Interviewer: What surface does this minibinder cover on its target, the 3-oxoacyl-ACP synthase from Fluviicola?

The target sequence is MDKRTLFQLLTAGISEKITSLQADIADLQKGMTEDSKSSAGDKFETAREMAQQELVKLSKQLNEQHRLKSLLANQPIEHTLQVQPGSLVQTNKGLFLIGIPIGNNFFEGKKLTGIGLGAPLGQLLLHKKKADQVFFNNQQFIIEEIY

The starting binder is SKSLLDKLFEALPNLDEEIKEDILNFLMTGGEEYGGESTEEEKKEFEREYKEADEEDKKLIDMLKKVAEENKVKYGFYVFAAKLLKKRKEKRKQ

Here is the predicted structure of the unmutated complex.
Amino acid sequence: MDKRTLFQLLTAGISEKITSLQADIADLQKGMTEDSKSSAGDKFETAREMAQQELVKLSKQLNEQHRLKSLLANQPIEHTLQVQPGSLVQTNKGLFLIGIPIGNNFFEGKKLTGIGLGAPLGQLLLHKKKADQVFFNNQQFIIEEIY
Amino acid sequence: SKSLLDKLFEALPNLDEEIKEDILNFLMTGGEEYGGESTEEEKKEFEREYKEADEEDKKLIDMLKKVAEENKVKYGFYVFAAKLLKKRKEKRKQ
Repeated sequence: MDKRTLFQLLTAGISEKITSLQADIADLQKGMTEDSKSSAGDKFETAREMAQQELVKLSKQLNEQHRLKSLLANQPIEHTLQVQPGSLVQTNKGLFLIGIPIGNNFFEGKKLTGIGLGAPLGQLLLHKKKADQVFFNNQQFIIEEIY
Repeated sequence: SKSLLDKLFEALPNLDEEIKEDILNFLMTGGEEYGGESTEEEKKEFEREYKEADEEDKKLIDMLKKVAEENKVKYGFYVFAAKLLKKRKEKRKQ
């Protein structure tokens, strides 16, 4: 497993999402400015309100993507014997990136789940070693490799 | 002894595997991928989807909320639940 290539691909994907969100926000703001000049009826006021609410939602997503990009850039790549922030952990139940809460992704045809340090499974796995096990919802997770 | 998640899957035996995987992943991550506390718009979107949901989906969401609480999920429930309801609605149209 090439961890450096993984981090580069994840960073590129986050950057693409940031660009897309920035474009969507700009388009929404432009439309809201044009609609505000109309001042017409309840239908237009409702549409403007929905656009404002969508703007808040997109801005939250953009802020999260910026946070994730920064967090990923600050992670160590070096192999460790214990699960630490930045660890790529292979288990019998899946492949997990610890400390980067990106959720479900795919890498080299394999499912990857990014789990933050505050997440339930992240807390259980932190500091564990190869061959250690943890239990989550009565399911056994066995650490097979730490990359 | 059976977890609340086990009871949910037993009560709703017709959930497809993708939905079950989505639920498990949400619990493992604690909903962190949804960026913290839900906005008022995200809560309203969930309420709209829940109101339109059939009885099976309402039961799913009601049980899922208890499962999330048992697993100490802090954030993202409304966003995840709304997405889950939308996905199930789309699958029924196919």

Designer: It covers a hydrophobic patch on the target's strands, the neighboring loops, and a polar, charged helix. All structures and binding outcomes here are computed, not measured.

Interviewer: Is there any binding penalty from K20G/G35D/N71I?

Designer: Yes, a large predicted penalty, and the binder can no longer be placed reliably. Its Lys20 has no stable contact, but glycine may weaken helix 2. Asp35 puts an acid near target Glu64, and Ile71 cannot make the side-chain hydrogen bond that Asn71 offers target Asn137. Any of these could contribute.

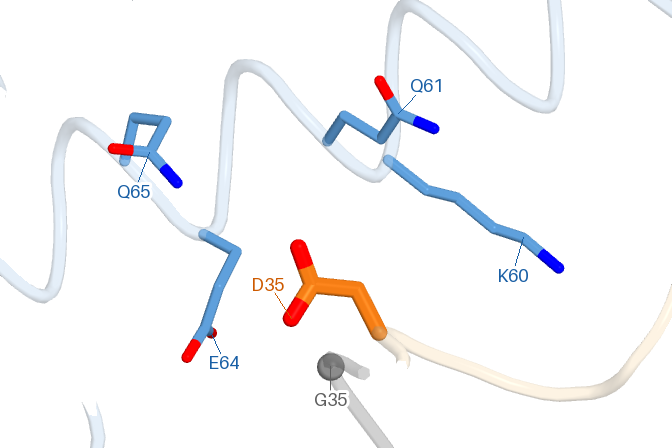
G35D near target Lys60, Gln61, Glu64 and Gln65, with the old side chain gray, the new one orange and target residues blue. Throughout, dashed lines are the polar contacts of just the one model drawn; the text goes by what most predictions agree on, which may be fewer bonds.

Interviewer: Which direction does binding move with E41H?

Designer: In the prediction it stays about flat. Histidine rests against target Gln53 from helix 3, as glutamate does, so that contact does not seem to need an acid. The mutation is not kept.

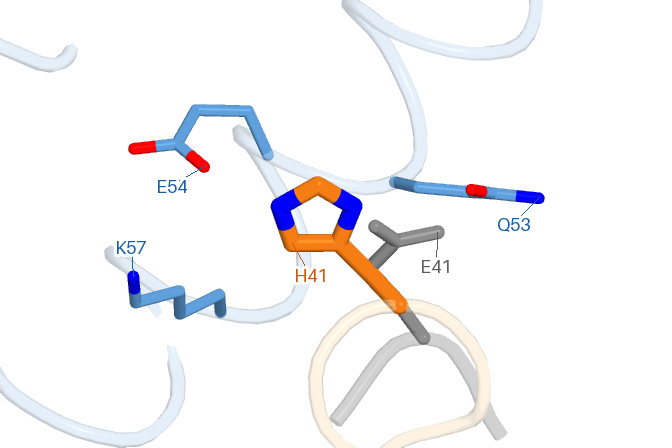
E41H beside target Gln53, Glu54 and Lys57.

Interviewer: Does G36F/E42K/N71Y give better affinity than the starting design has?

Designer: No, poorer predicted affinity. Binder Phe36 meets target Glu64, and Tyr71 leans on target Phe136 while keeping the bond to Asn137. However, reversing the charge of binder Glu42 removes its salt bridge to target Lys60, which may outweigh the added packing.

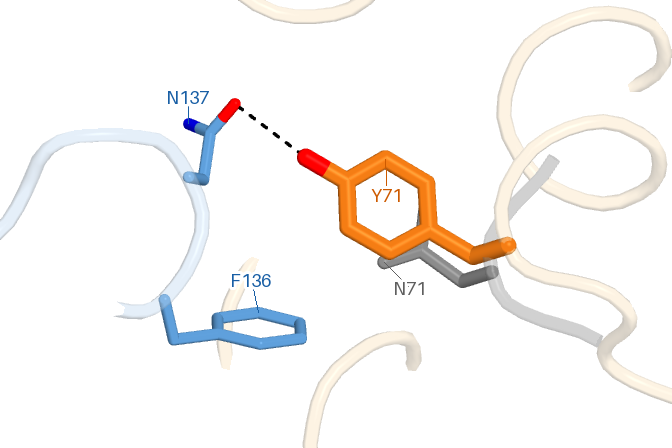
N71Y with target Phe136 and Asn137.

Interviewer: Does K2S/S3H/M28R carry a penalty?

Designer: None; the model shows a bonus, and this becomes the running best. Like Met28 in helix 2, Arg28 lies against target Leu121, Phe136 and Phe141 and shares a backbone hydrogen bond with Leu121. It gives up target Phe96 but bonds to Gln139. Arginine's long stem and polar tip plausibly suit the edge of a hydrophobic patch. Binder His3 makes no lasting contact, but Ser2 now meets target Asn137, so the credit may be shared.

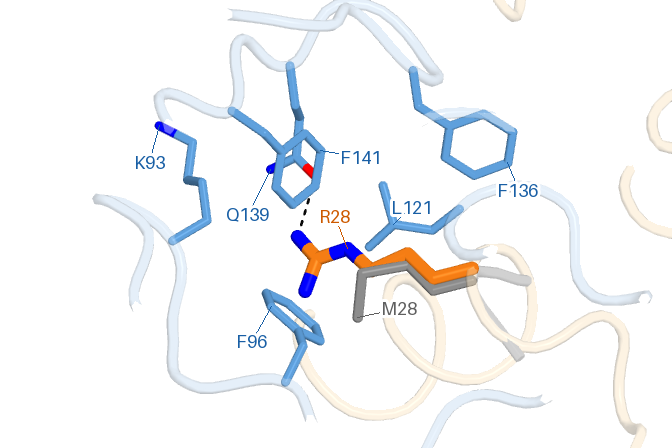
M28R among target Phe96, Leu121, Phe136, Gln139 and Phe141.

Interviewer: Where does S1D/N25E/E32P take binding?

Designer: Sharply downward in the model, with no dependable bound structure. In the running best, Ser1 is free, Asn25 hydrogen-bonds to target Asn104, and Glu32 lies on target Pro101 while bonding to the backbone of Gly116. Proline cannot supply that bond and restricts the loop, though Glu25 could also be responsible.

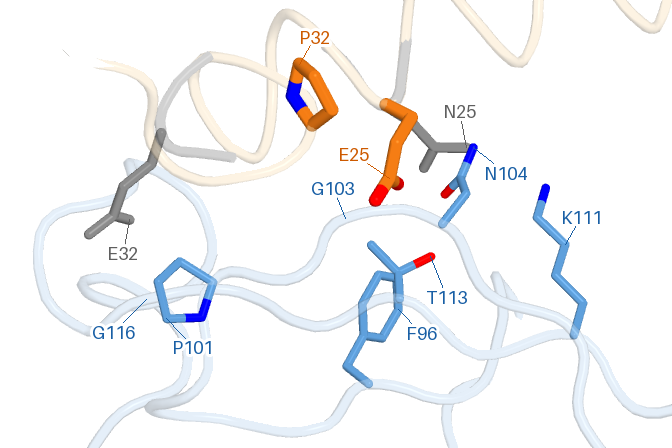
E32P and N25E overlaid on the earlier pose, near target Pro101, Asn104 and Gly116.

Interviewer: Does Y34V/E41Y beat the running best on affinity?

Designer: No, the computed affinity is poorer. The loop backbone at binder position 34 loses its hydrogen bond to target Lys60, and Tyr41 does not keep Glu41's contacts with target Gln53 and Lys57. Binder Glu45 also loses its salt bridge to that Lys57, suggesting that helix 3 loosens.

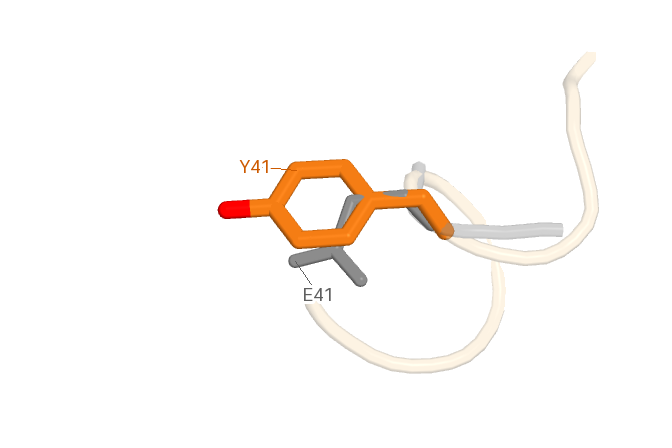
E41Y, with the earlier binder overlaid on the new pose and no target residue close enough to draw.

Interviewer: Any cost to E41S/E42R/K44L?

Designer: Yes, a predicted cost. Binder Glu42 pairs with target Lys60, whereas Arg42 brings positive charge close to target Lys57. Ser41 only grazes that lysine, and Leu44 loses Lys44's hydrogen bond to target Gln53. Repulsion and lost polar contacts probably both matter.

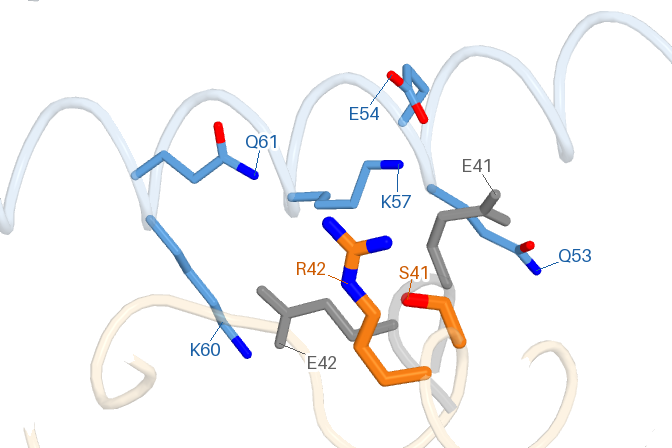
E42R and E41S facing target Gln53, Glu54, Lys57 and Lys60.

Interviewer: Which way does binding go with L24A/E33Q/E42D?

Designer: Downward, by prediction. Binder Ala24 no longer reaches target Gln139 as leucine does, and Gln33 only brushes target Gly103, where Glu33 sits snugly. Asp42 keeps its charge yet loses target Lys57 and Lys60, so length may count there too.

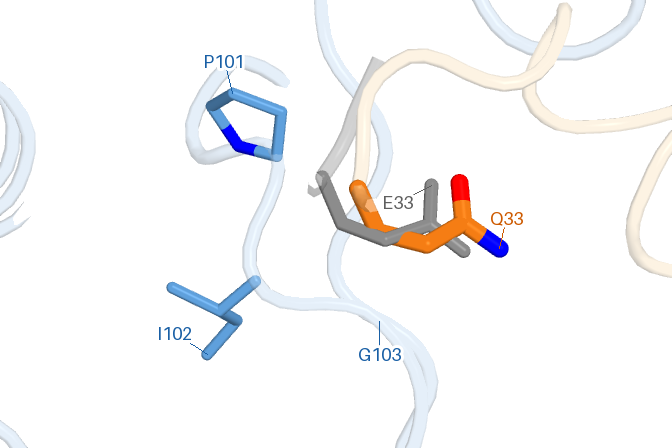
E33Q beside target Pro101, Ile102 and Gly103.

Interviewer: Does E41R give better affinity than the running best?

Designer: Yes, better predicted affinity, and it is carried forward. Binder Glu41 sits near the like charge of target Glu54, and arginine turns that into a salt bridge. Histidine, shorter and mostly uncharged, presumably cannot do the same. The binder's loop also shifts: the backbones of Tyr34 and Glu37 now bond to target Lys57 instead of Lys60.

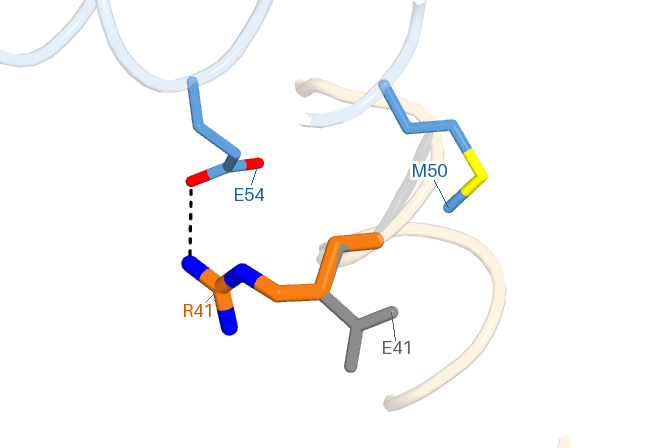
E41R with target Met50 and Glu54, the earlier binder overlaid on the new pose.

Interviewer: Is there a penalty for L27I?

Designer: Yes, a modelled penalty. Both side chains contact target Phe136 from helix 2, while the distant binder Lys44 loses target Met50. The contacts do not clearly explain this result.

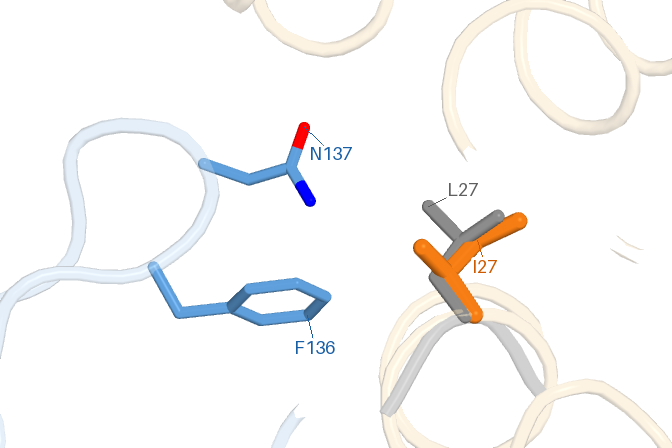
L27I next to target Phe136 and Asn137.

Interviewer: How does binding move with Y34H/E37Q/E40K?

Designer: Steeply downward in the prediction. Binder positions 34 and 37 lose their backbone bonds to target Lys57. Lys40, in helix 3, keeps neither Glu40's packing against target Met50 nor its backbone bond to Gln53. Losing backbone bonds suggests that the whole segment is displaced in this step.

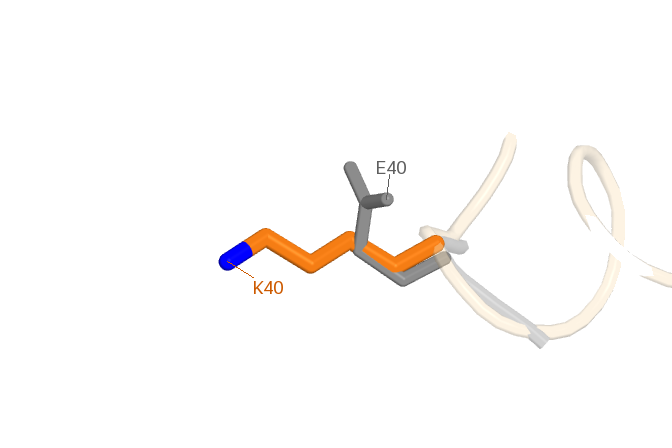
E40K, with the earlier binder overlaid on the new pose and no target residue within drawing range.

Interviewer: Does K44Y improve affinity?

Designer: No, the expected affinity is poorer. Binder Lys44 rests on target Met50, while tyrosine finds no lasting partner, perhaps because its rigid ring fits less easily. The salt bridge from binder Glu21 to target Lys111 also disappears.

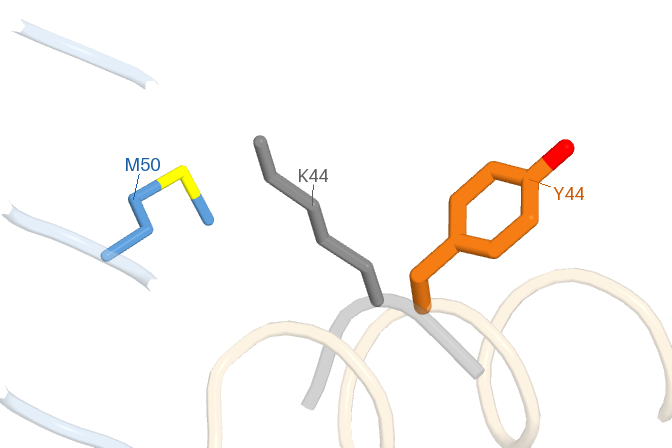
K44Y near target Met50.

Interviewer: Any penalty from E42T/K44L?

Designer: Yes, a heavy one in the model. Binder Thr42 cannot replace glutamate's salt bridge to target Lys57, and Leu44 leaves target Met50. The binder's loop loses its backbone bonds to that lysine too, so helix 3 and the loop seem to depend on each other.

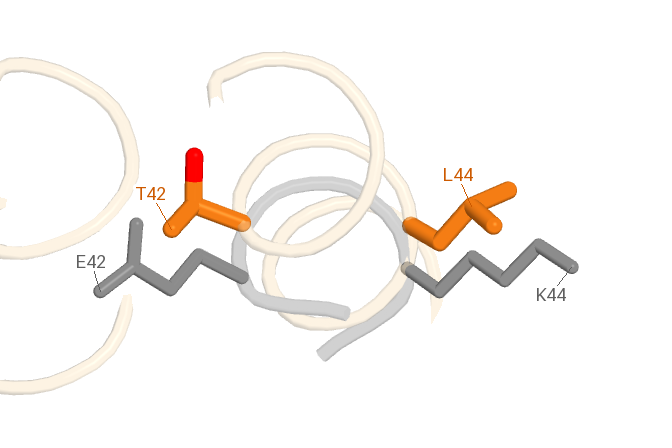
E42T and K44L, with the earlier binder overlaid on the new pose and no target residue near enough to show.

Interviewer: Which direction does T39L send binding?

Designer: Far downward, as computed. Binder Thr39, just before helix 3, nestles among target Gln53, Glu54 and Lys57 and hydrogen-bonds to Glu54. Leucine keeps none of this, and neighboring contacts go too. The site appears to need a small polar side chain.

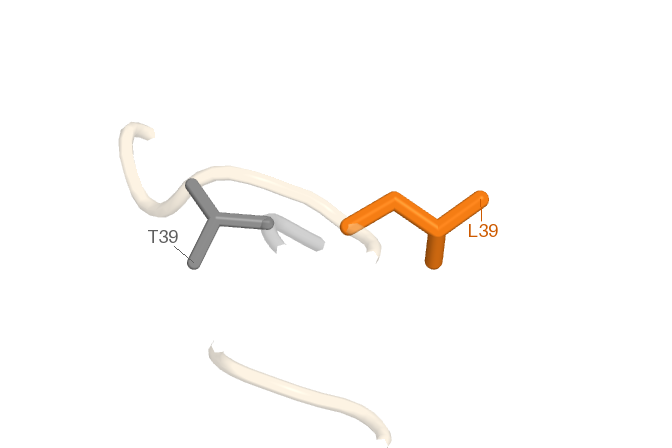
T39L, with the earlier binder overlaid on the new pose and no target residue close enough to appear.

Interviewer: Does K7E/L24N give better affinity than the running best?

Designer: Yes, better predicted affinity, and both mutations are kept. Binder Leu24 simply rests against target Gln139, whereas Asn24 hydrogen-bonds to it, amide to amide. That is the likelier cause, since position 7 in helix 1 has no stable target contact either way, but this step does not separate them.

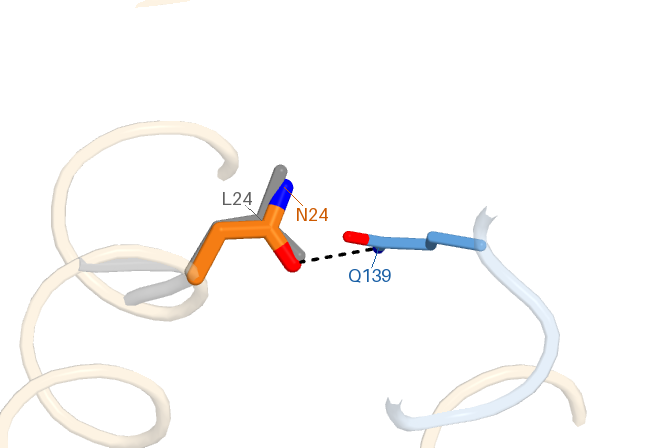
L24N with target Gln139.

Interviewer: Which design comes out best overall?

Designer: The one carrying K2S/S3H/K7E/L24N/M28R/E41R. It is predicted to bind far better than the start, with a confidently modelled interface.

Its sequence is SSHLLDELFEALPNLDEEIKEDINNFLRTGGEEYGGESTEREKKEFEREYKEADEEDKKLIDMLKKVAEENKVKYGFYVFAAKLLKKRKEKRKQ

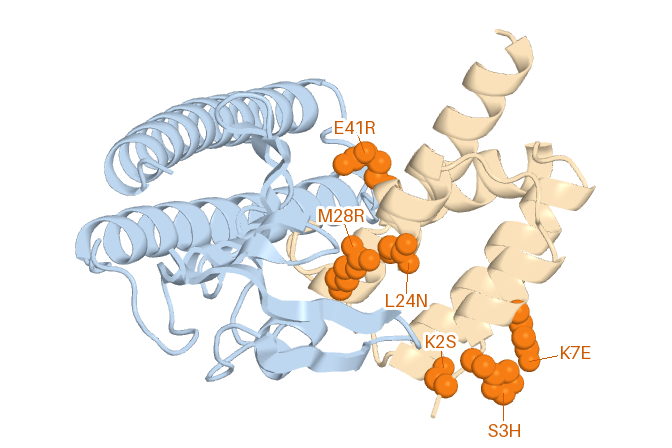
The final complex, with the target pale blue, the binder pale orange and side chains that differ from the start as orange spheres.

Interviewer: What does this target want from a binder?

Designer: On the strands, the predictions favor packing with a polar rim: binder Leu27 on target Phe136, Arg28 across target Leu121, Phe136 and Phe141, and both Arg28 and Asn24 bonding to target Gln139. Binder Glu32 and Asn71 add hydrogen bonds to target loops.

Along the target helix, they favor matched charges with enough reach, binder Arg41 for target Glu54 and binder Glu42 for target Lys57, with the small, polar Thr39 tucked alongside. They disfavor leucine at binder position 39, tyrosine at 44 and isoleucine at 27. Every replacement of Glu42 also fares worse, though always alongside other mutations, so keeping it is the cautious choice.